Changing an antibody Fv against a beta-lactamase hydrolase-like protein

The target is a beta-lactamase hydrolase-like protein from Alphaproteobacteria.

Target sequence: MTPKTLCDQMAVSPQLTPEGVLDAARQGYRSIINNRPDGEEPGQPTSHEIGAAARAAGMEYVHIPIVPGQLSDEQIAAFEKALNTLPKPVLGYCKSGMRASTLWALCRCGELGAEKALQSAAEAGYDLSPLRPRLEARAG

Starting Fv, with heavy (H:) and light (L:) chains each numbered sequentially: VH: QVQLQQSGPDVVRPGVSVKISCKGSGYFPNFERMHWVKQSHAKSLEWIGVINIKTGIVKYNQKFKGKAAITVDKSSSTAYLELARLTSEDSAIYYCASADPSTAMEYWGQGTSVTVSS VL: DIVLTQSPATLSVTPGDSVSLSCRASQTITTGLHWYQQKSHESPRLLIKYANRSESGIPSRFSGSGSGTDFTLSINSVETEDFGMYFCQQSFILPRTFGAGTKLELK

Co-folded model of the target and the binder:
Amino acid sequence: MTPKTLCDQMAVSPQLTPEGVLDAARQGYRSIINNRPDGEEPGQPTSHEIGAAARAAGMEYVHIPIVPGQLSDEQIAAFEKALNTLPKPVLGYCKSGMRASTLWALCRCGELGAEKALQSAAEAGYDLSPLRPRLEARAG
Amino acid sequence: QVQLQQSGPDVVRPGVSVKISCKGSGYFPNFERMHWVKQSHAKSLEWIGVINIKTGIVKYNQKFKGKAAITVDKSSSTAYLELARLTSEDSAIYYCASADPSTAMEYWGQGTSVTVSS
Amino acid sequence: DIVLTQSPATLSVTPGDSVSLSCRASQTITTGLHWYQQKSHESPRLLIKYANRSESGIPSRFSGSGSGTDFTLSINSVETEDFGMYFCQQSFILPRTFGAGTKLELK
């Protein structure tokens, strides 16, 4: 699997398989954050399955599920706590990587500024431009 | 305890400028943002803008562009609000308020009254 | 800009009454709404952040609720020190904006 780098300490990916988790460990990732609720698609690996694979490969694992369109301030705070405490580098994932990228930008735009957060996401392949007003408010 | 101490009240004539200071003191290891808020006669509150104290980058409410200039002196932990070419509409109480980047305005200065009188 | 409409403009109450103050946003702001108290001749004081999270040191009789566009500040058993102005404020997008306030006063 080929992660999309957001910064030195975080990358994102589409849905992982248990085999993809092992590959992430071999690539040097220390932690996984799963932003995908269980049961979004038939055959989707569960949080339990991915978490078991992560721990078996010596990585920390956190599940912070985000329903598309239903992002709360509590979930942003949980993601920020995870970014601050988990061993780095961190690999975040959801279906496409978009939810994980969104959470990263919201948590880091205060330090980076909204423009740099948008640029870093865009370079990783995620167009977060609709989020600009919210990133500007959180940055300032 | 975080404390924000503002400069004293000003009574000025129309057309001049005024510069208000807001000095942070106490326990400030993570103090990053200083907001400025205007409170006019009707008790209404208007957000003027915010400065990032580390970077000096300012975001303004568009309504106050050209009227307000927000600056900081990092060495003294003092933020400034300068108001240009004052009119009677600028008579108000001006507050500084601090927060880290992701929270509400937790700490407020005591306010600085500006009265524009002919 | 997001407009915050507070109602009523004035609440006249007797100490011991329980009251609710309303704040309505012109568009969804999720839970990006905060409540401030301002007593006569004082600076604003943060009461509730993010719709329902009490600031440290705020009496438990104050609580907040709501999300989206409709928000409520509740005061159970008003005390004499509670009289003053109450403002809501949104931090969802720039510029940050405030409601016009509700005055809580002795009947």

All structures and shifts in binding described here come from prediction, not measurement.

The first mutant has tryptophan in place of H:Arg33 in CDR-H1, and the modelled interface deteriorates. Neither version settles convincingly on the target, so no particular contact can be blamed.

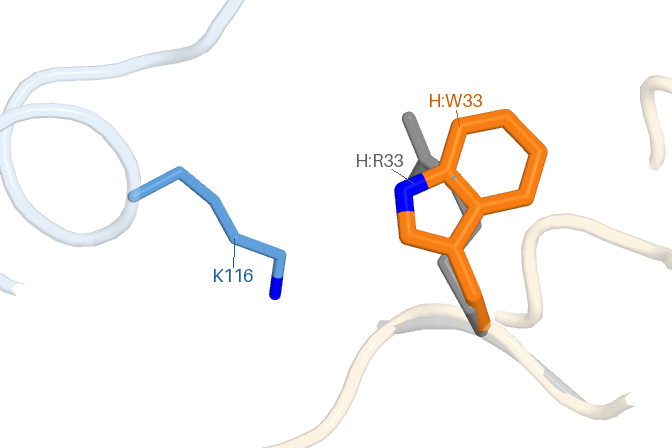
Tryptophan in place of H:Arg33 near target Lys116, with the old binder overlaid on the new pose (old side chain gray, new orange, target blue). The close-ups each come from a single predicted structure, whose polar contacts are dashed; the discussion ignores those that don't recur across predictions.

With isoleucine in place of H:Val58 in CDR-H2, the modelled interface improves greatly, making this the best design so far. The slightly larger side chain has no consistent contact with the target. It may help by supporting the loop, but the contacts don't explain the gain.

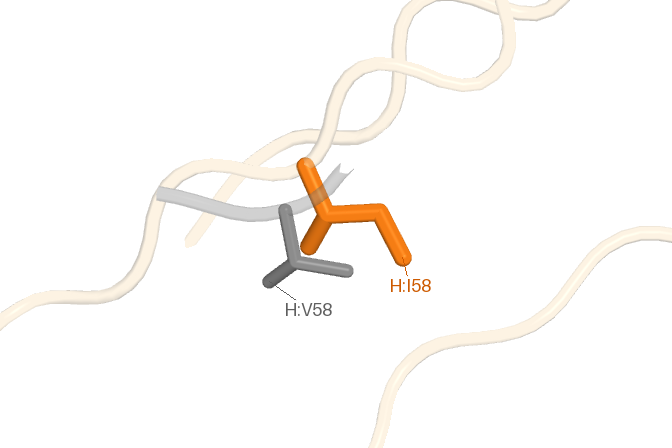
Isoleucine in place of H:Val58, with no target residue close enough to draw.

Glutamate in place of L:Phe92 in CDR-L3 makes the modelled interface deteriorate sharply. The phenylalanine rests against target Arg134, whereas the mutant has no reliable placement. A salt bridge might seem attractive, but this arginine appears to prefer a ring to an opposite charge.

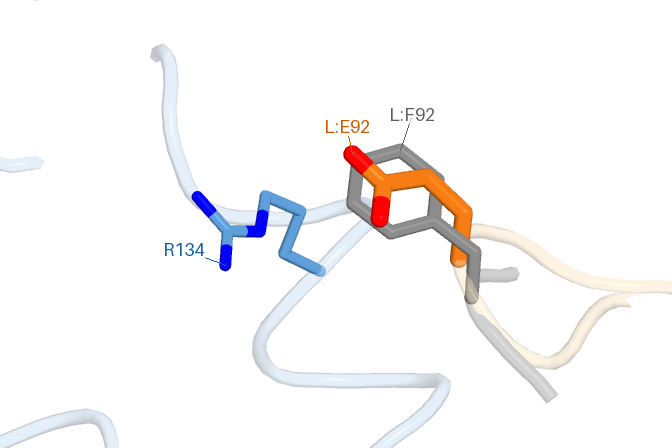
Glutamate in place of L:Phe92, beside target Arg134.

Next comes isoleucine in place of L:Thr30 in CDR-L1, and the modelled interface deteriorates badly. Threonine hydrogen-bonds to target Asp73, which an isoleucine side chain cannot do. The new residue leans on target Leu71 and L:Tyr50 meets Asp73, but these contacts apparently cannot replace the hydroxyl.

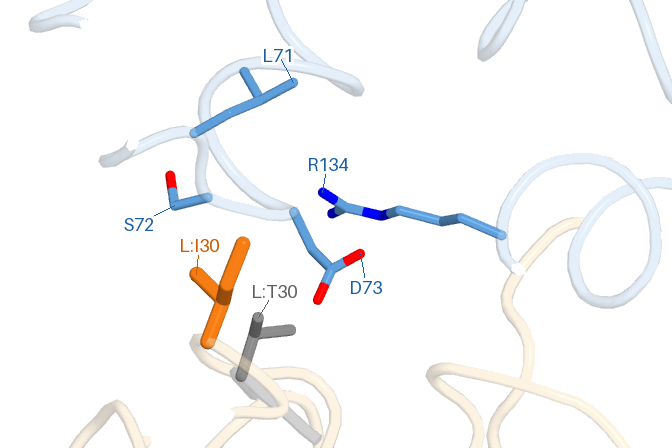
Isoleucine in place of L:Thr30, with target Leu71, Ser72, Asp73 and Arg134.

Asparagine in place of H:Ile57, together with tyrosine in place of L:Thr30, also makes the modelled interface deteriorate steeply. H:Ile57 only grazes target Gly113, while L:Thr30 bonds to Asp73, and the mutant's position is uncertain. Tyrosine's hydroxyl may reach too far to serve, though either change could be responsible.

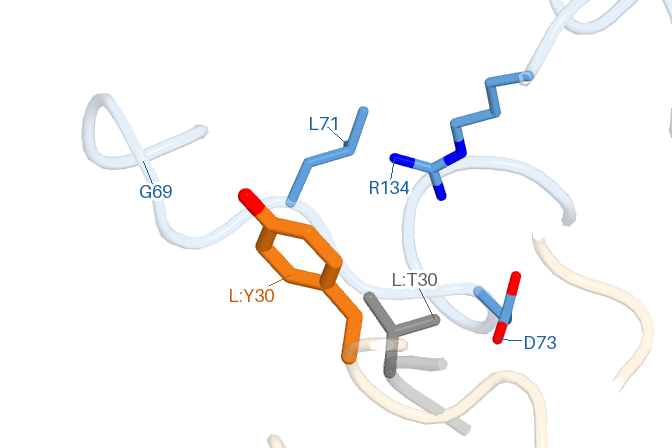
Tyrosine in place of L:Thr30, with target Gly69, Leu71, Asp73 and Arg134.

The following mutant combines isoleucine in place of L:Thr30 with methionine in place of L:Phe92. The modelled interface deteriorates greatly, and no dependable pose remains. Both the hydroxyl facing target Asp73 and the ring facing Arg134 are gone. Since the isoleucine is costly alone, this says little about methionine.

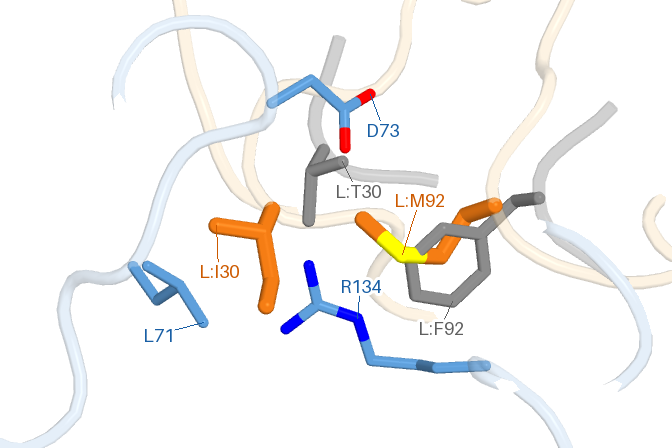
Isoleucine in place of L:Thr30 and methionine in place of L:Phe92, with target Leu71, Asp73 and Arg134.

With arginine in place of L:Gly32 in CDR-L1, the modelled interface deteriorates severely. The glycine just brushes target Asp73, and the mutant cannot be placed with confidence. Although its charge complements aspartate, arginine probably needs more room than this spot offers.

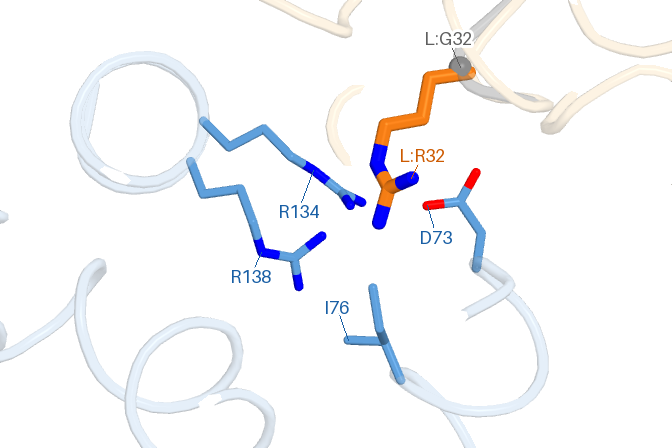
Arginine in place of L:Gly32, overlaid on the earlier pose, with target Asp73, Ile76, Arg134 and Arg138.

Tyrosine in place of H:Asn52, arginine in place of L:Phe92 and tyrosine in place of L:Leu94 arrive together, and the modelled interface deteriorates drastically. Beforehand, H:Asn52 skims target Gly110 and Ala139, L:Phe92 lies on Arg134, and L:Leu94 sits against Glu136 and Ala137. Afterwards there is no trustworthy pose. Crowding and repulsion between arginines are both plausible causes.

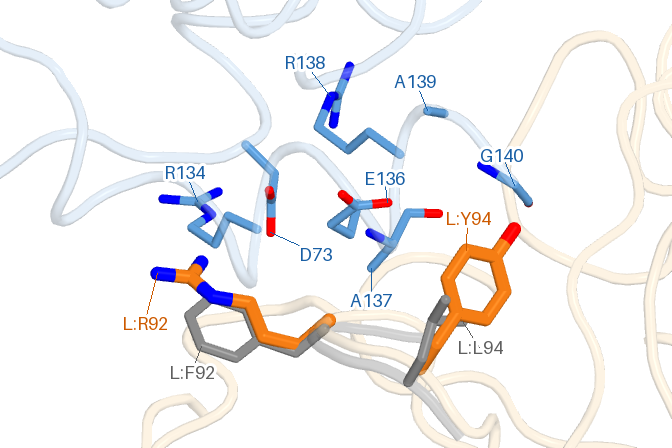
Arginine in place of L:Phe92 and tyrosine in place of L:Leu94, overlaid on the earlier pose, with target Asp73, Arg134 and Glu136 through Gly140.

Another mutant has asparagine in place of L:Ser91, tyrosine in place of L:Phe92 and leucine in place of L:Ile93, all in CDR-L3. The modelled interface improves, and the best design so far takes on all three. Tyrosine keeps the ring against target Arg134 and adds a hydrogen bond to it. Leucine extends the old contact with Pro133 to Arg134, while asparagine, like serine, only grazes Ala137. The fuller fit around Arg134 probably helps, but no single change can be credited.

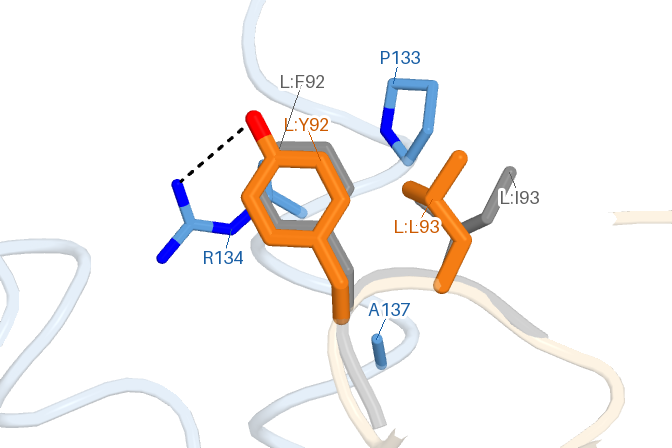
Tyrosine in place of L:Phe92 and leucine in place of L:Ile93, with target Pro133, Arg134 and Ala137.

Glutamine in place of L:Thr30 makes the modelled interface deteriorate. The longer side chain bonds to the backbone of target Leu71 instead of to Asp73. Polarity alone seems insufficient here, and threonine's short reach probably matters too.

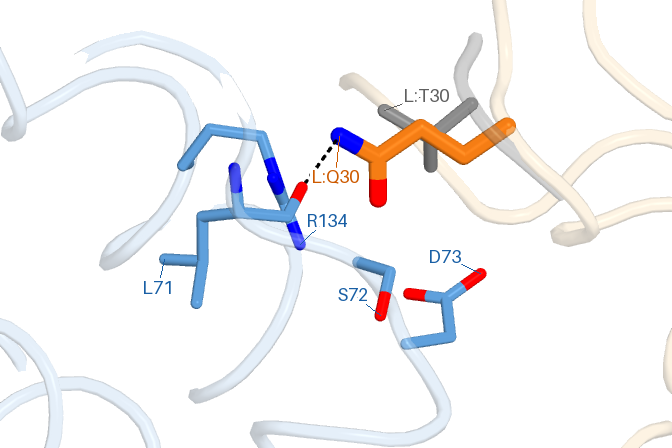
Glutamine in place of L:Thr30, with target Leu71, Ser72, Asp73 and Arg134.

With alanine in place of H:Thr55, serine in place of H:Asp100 and glutamine in place of L:Leu93, the modelled interface deteriorates. Threonine's packing against target Glu111 gives way to faint contacts with Gly110, Glu111 and Gly113, and neither residue at H:100, in CDR-H3, engages the target consistently. Glutamine keeps Pro133 but loses Arg134. The hydrogen bonds from L:Thr30 to Asp73 and L:Tyr92 to Arg134 also vanish, suggesting a disturbed light-chain fit.

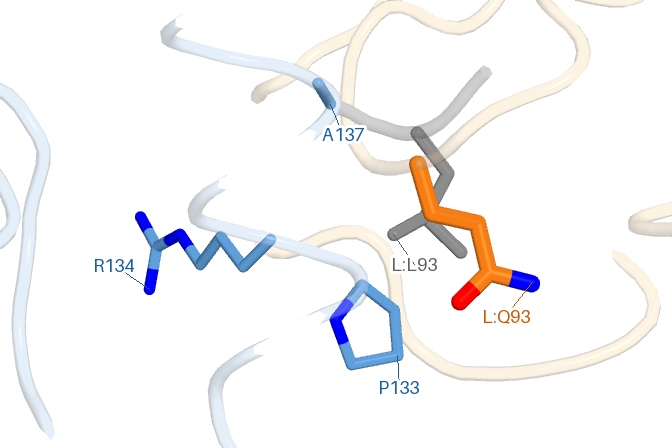
Glutamine in place of L:Leu93, with target Pro133, Arg134 and Ala137.

Asparagine in place of H:Val50, paired with lysine in place of L:Leu94, makes the modelled interface deteriorate heavily, leaving the pose unresolved. The valine covers target Gly140, and the leucine lies against Glu136 and Ala137. Making both polar probably spoils a snug nonpolar fit, even with glutamate available to the lysine.

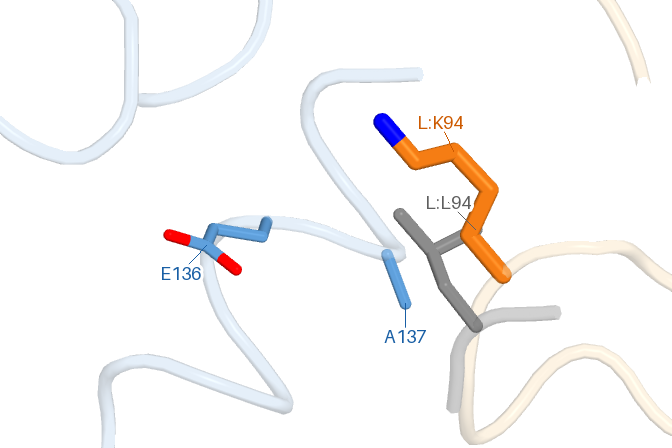
Lysine in place of L:Leu94, with target Glu136 and Ala137.

Next are arginine in place of H:Lys54, valine in place of L:Tyr50 and tyrosine in place of L:Leu93. The modelled interface deteriorates by a wide margin. H:54 still lacks a consistent partner, valine only brushes target Asp73, and tyrosine holds Pro133 but not Arg134. H:Lys59 gains contact with Gly140, but H:Asn52 loses its bond to the Ala139 backbone, and L:Thr30 and the L:Thr31 backbone lose theirs to Asp73. The Fv seems to shift, though which change moves it is unclear.

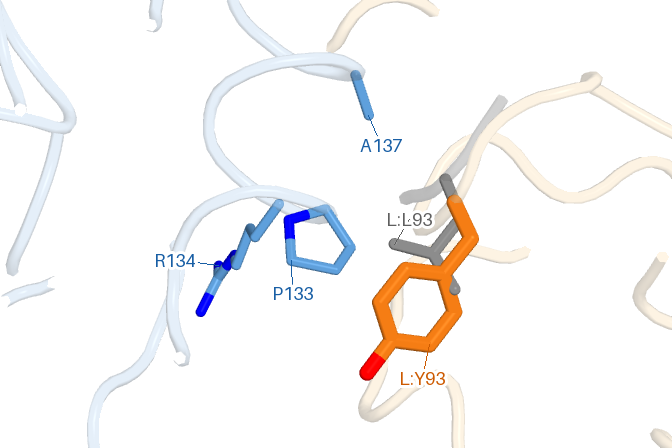
Tyrosine in place of L:Leu93, with target Pro133, Arg134 and Ala137.

With arginine in place of H:Glu32 and alanine in place of H:Thr55, the modelled interface improves, and both enter the best design so far. H:32 has no regular target contact before or after, and alanine trades packing against target Glu111 for light contact with Gly110 and Glu111. Elsewhere, L:Arg53 gains a salt bridge to Glu74, so the benefit may be indirect. The alanine also appears in an earlier unsuccessful mutant, and its own contribution is unknown.

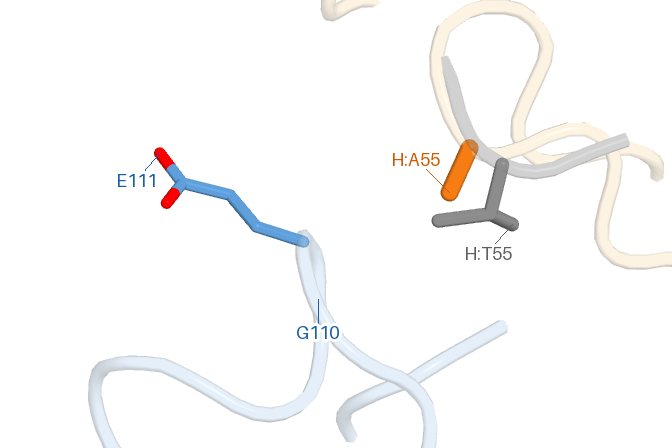
Alanine in place of H:Thr55, with target Gly110 and Glu111.

Aspartate in place of L:Thr31 with glutamate in place of L:Arg53 makes the modelled interface deteriorate sharply. Threonine bonds to target Asp73 through side chain and backbone. Aspartate meets Ser72 and bonds to the backbone of Asp73 and Glu74, but brings its negative charge close to theirs. The salt bridge to Glu74 disappears, and L:Tyr92 now bonds to Arg134 through its backbone instead of its side chain. Adding acids to an acidic patch is the likely problem.

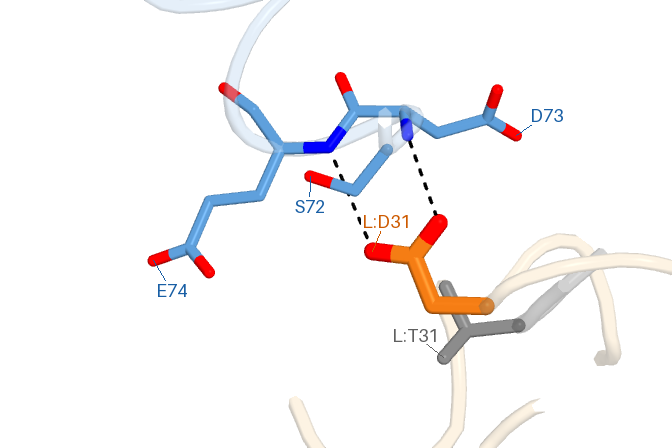
Aspartate in place of L:Thr31, with target Ser72, Asp73 and Glu74.

Phenylalanine in place of L:Leu94 makes the modelled interface deteriorate greatly. The ring keeps target Glu136 and Ala137 and also reaches Gly140, apparently at the heavy chain's expense. H:Val50 loses Gly140, and H:Arg33 exchanges its bonds to the backbone of Arg138 and Gly140 for bonding to that of Ala139.

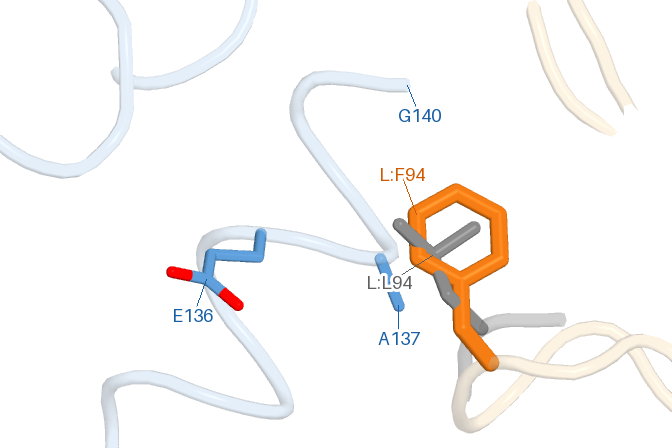
Phenylalanine in place of L:Leu94, with target Glu136, Ala137 and Gly140.

The best design overall carries H:Arg32, H:Ala55, H:Ile58, L:Asn91, L:Tyr92 and L:Leu93. Its modelled interface is far better than the start's, and its pose is predicted with confidence.

Final sequence: VH: QVQLQQSGPDVVRPGVSVKISCKGSGYFPNFRRMHWVKQSHAKSLEWIGVINIKAGIIKYNQKFKGKAAITVDKSSSTAYLELARLTSEDSAIYYCASADPSTAMEYWGQGTSVTVSS VL: DIVLTQSPATLSVTPGDSVSLSCRASQTITTGLHWYQQKSHESPRLLIKYANRSESGIPSRFSGSGSGTDFTLSINSVETEDFGMYFCQQNYLLPRTFGAGTKLELK

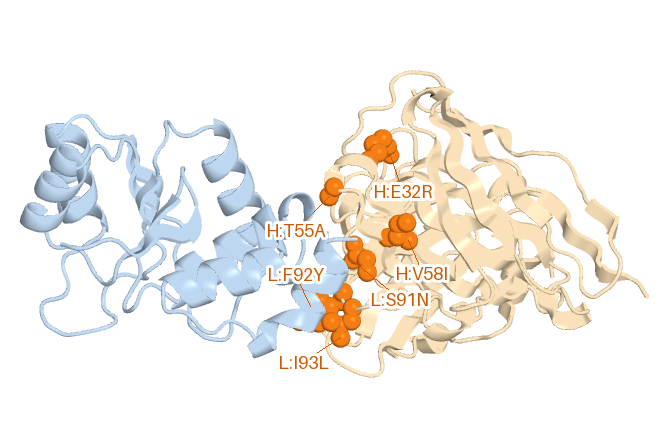
The final complex, target pale blue and binder pale orange, with side chains that differ from the start as orange spheres.

At the target's acidic Asp73 and Glu74, the predictions favor short hydroxyl side chains at L:Thr30 and L:Thr31 and a positive charge at L:Arg53. L:Tyr50 rests alongside, and L:Gly32 seems to need to stay small.

Along the target helix from Pro133 to Ala139, they favor a hydrogen-bonding ring at L:Tyr92 against Arg134, with moderately sized aliphatic side chains at L:Leu93 and L:Leu94. H:Lys59 pairs with Glu136, and H:Ser102 bonds to Arg138. Around the helix's end, H:Arg33, H:Asn52 and L:Arg96 hydrogen-bond to the target backbone from Ala137 to Gly140, with H:Asn52 also reaching Gly110 and nonpolar H:Val50 covering Gly140. H:Ile58 is favored despite lacking a steady contact.

The predictions argue against acids facing Asp73 and Glu74, giving up L:Thr30 or the ring at L:92, and extra bulk at L:32 or L:94. On this target, a new contact seldom appears to repay the hydrogen bonds it displaces.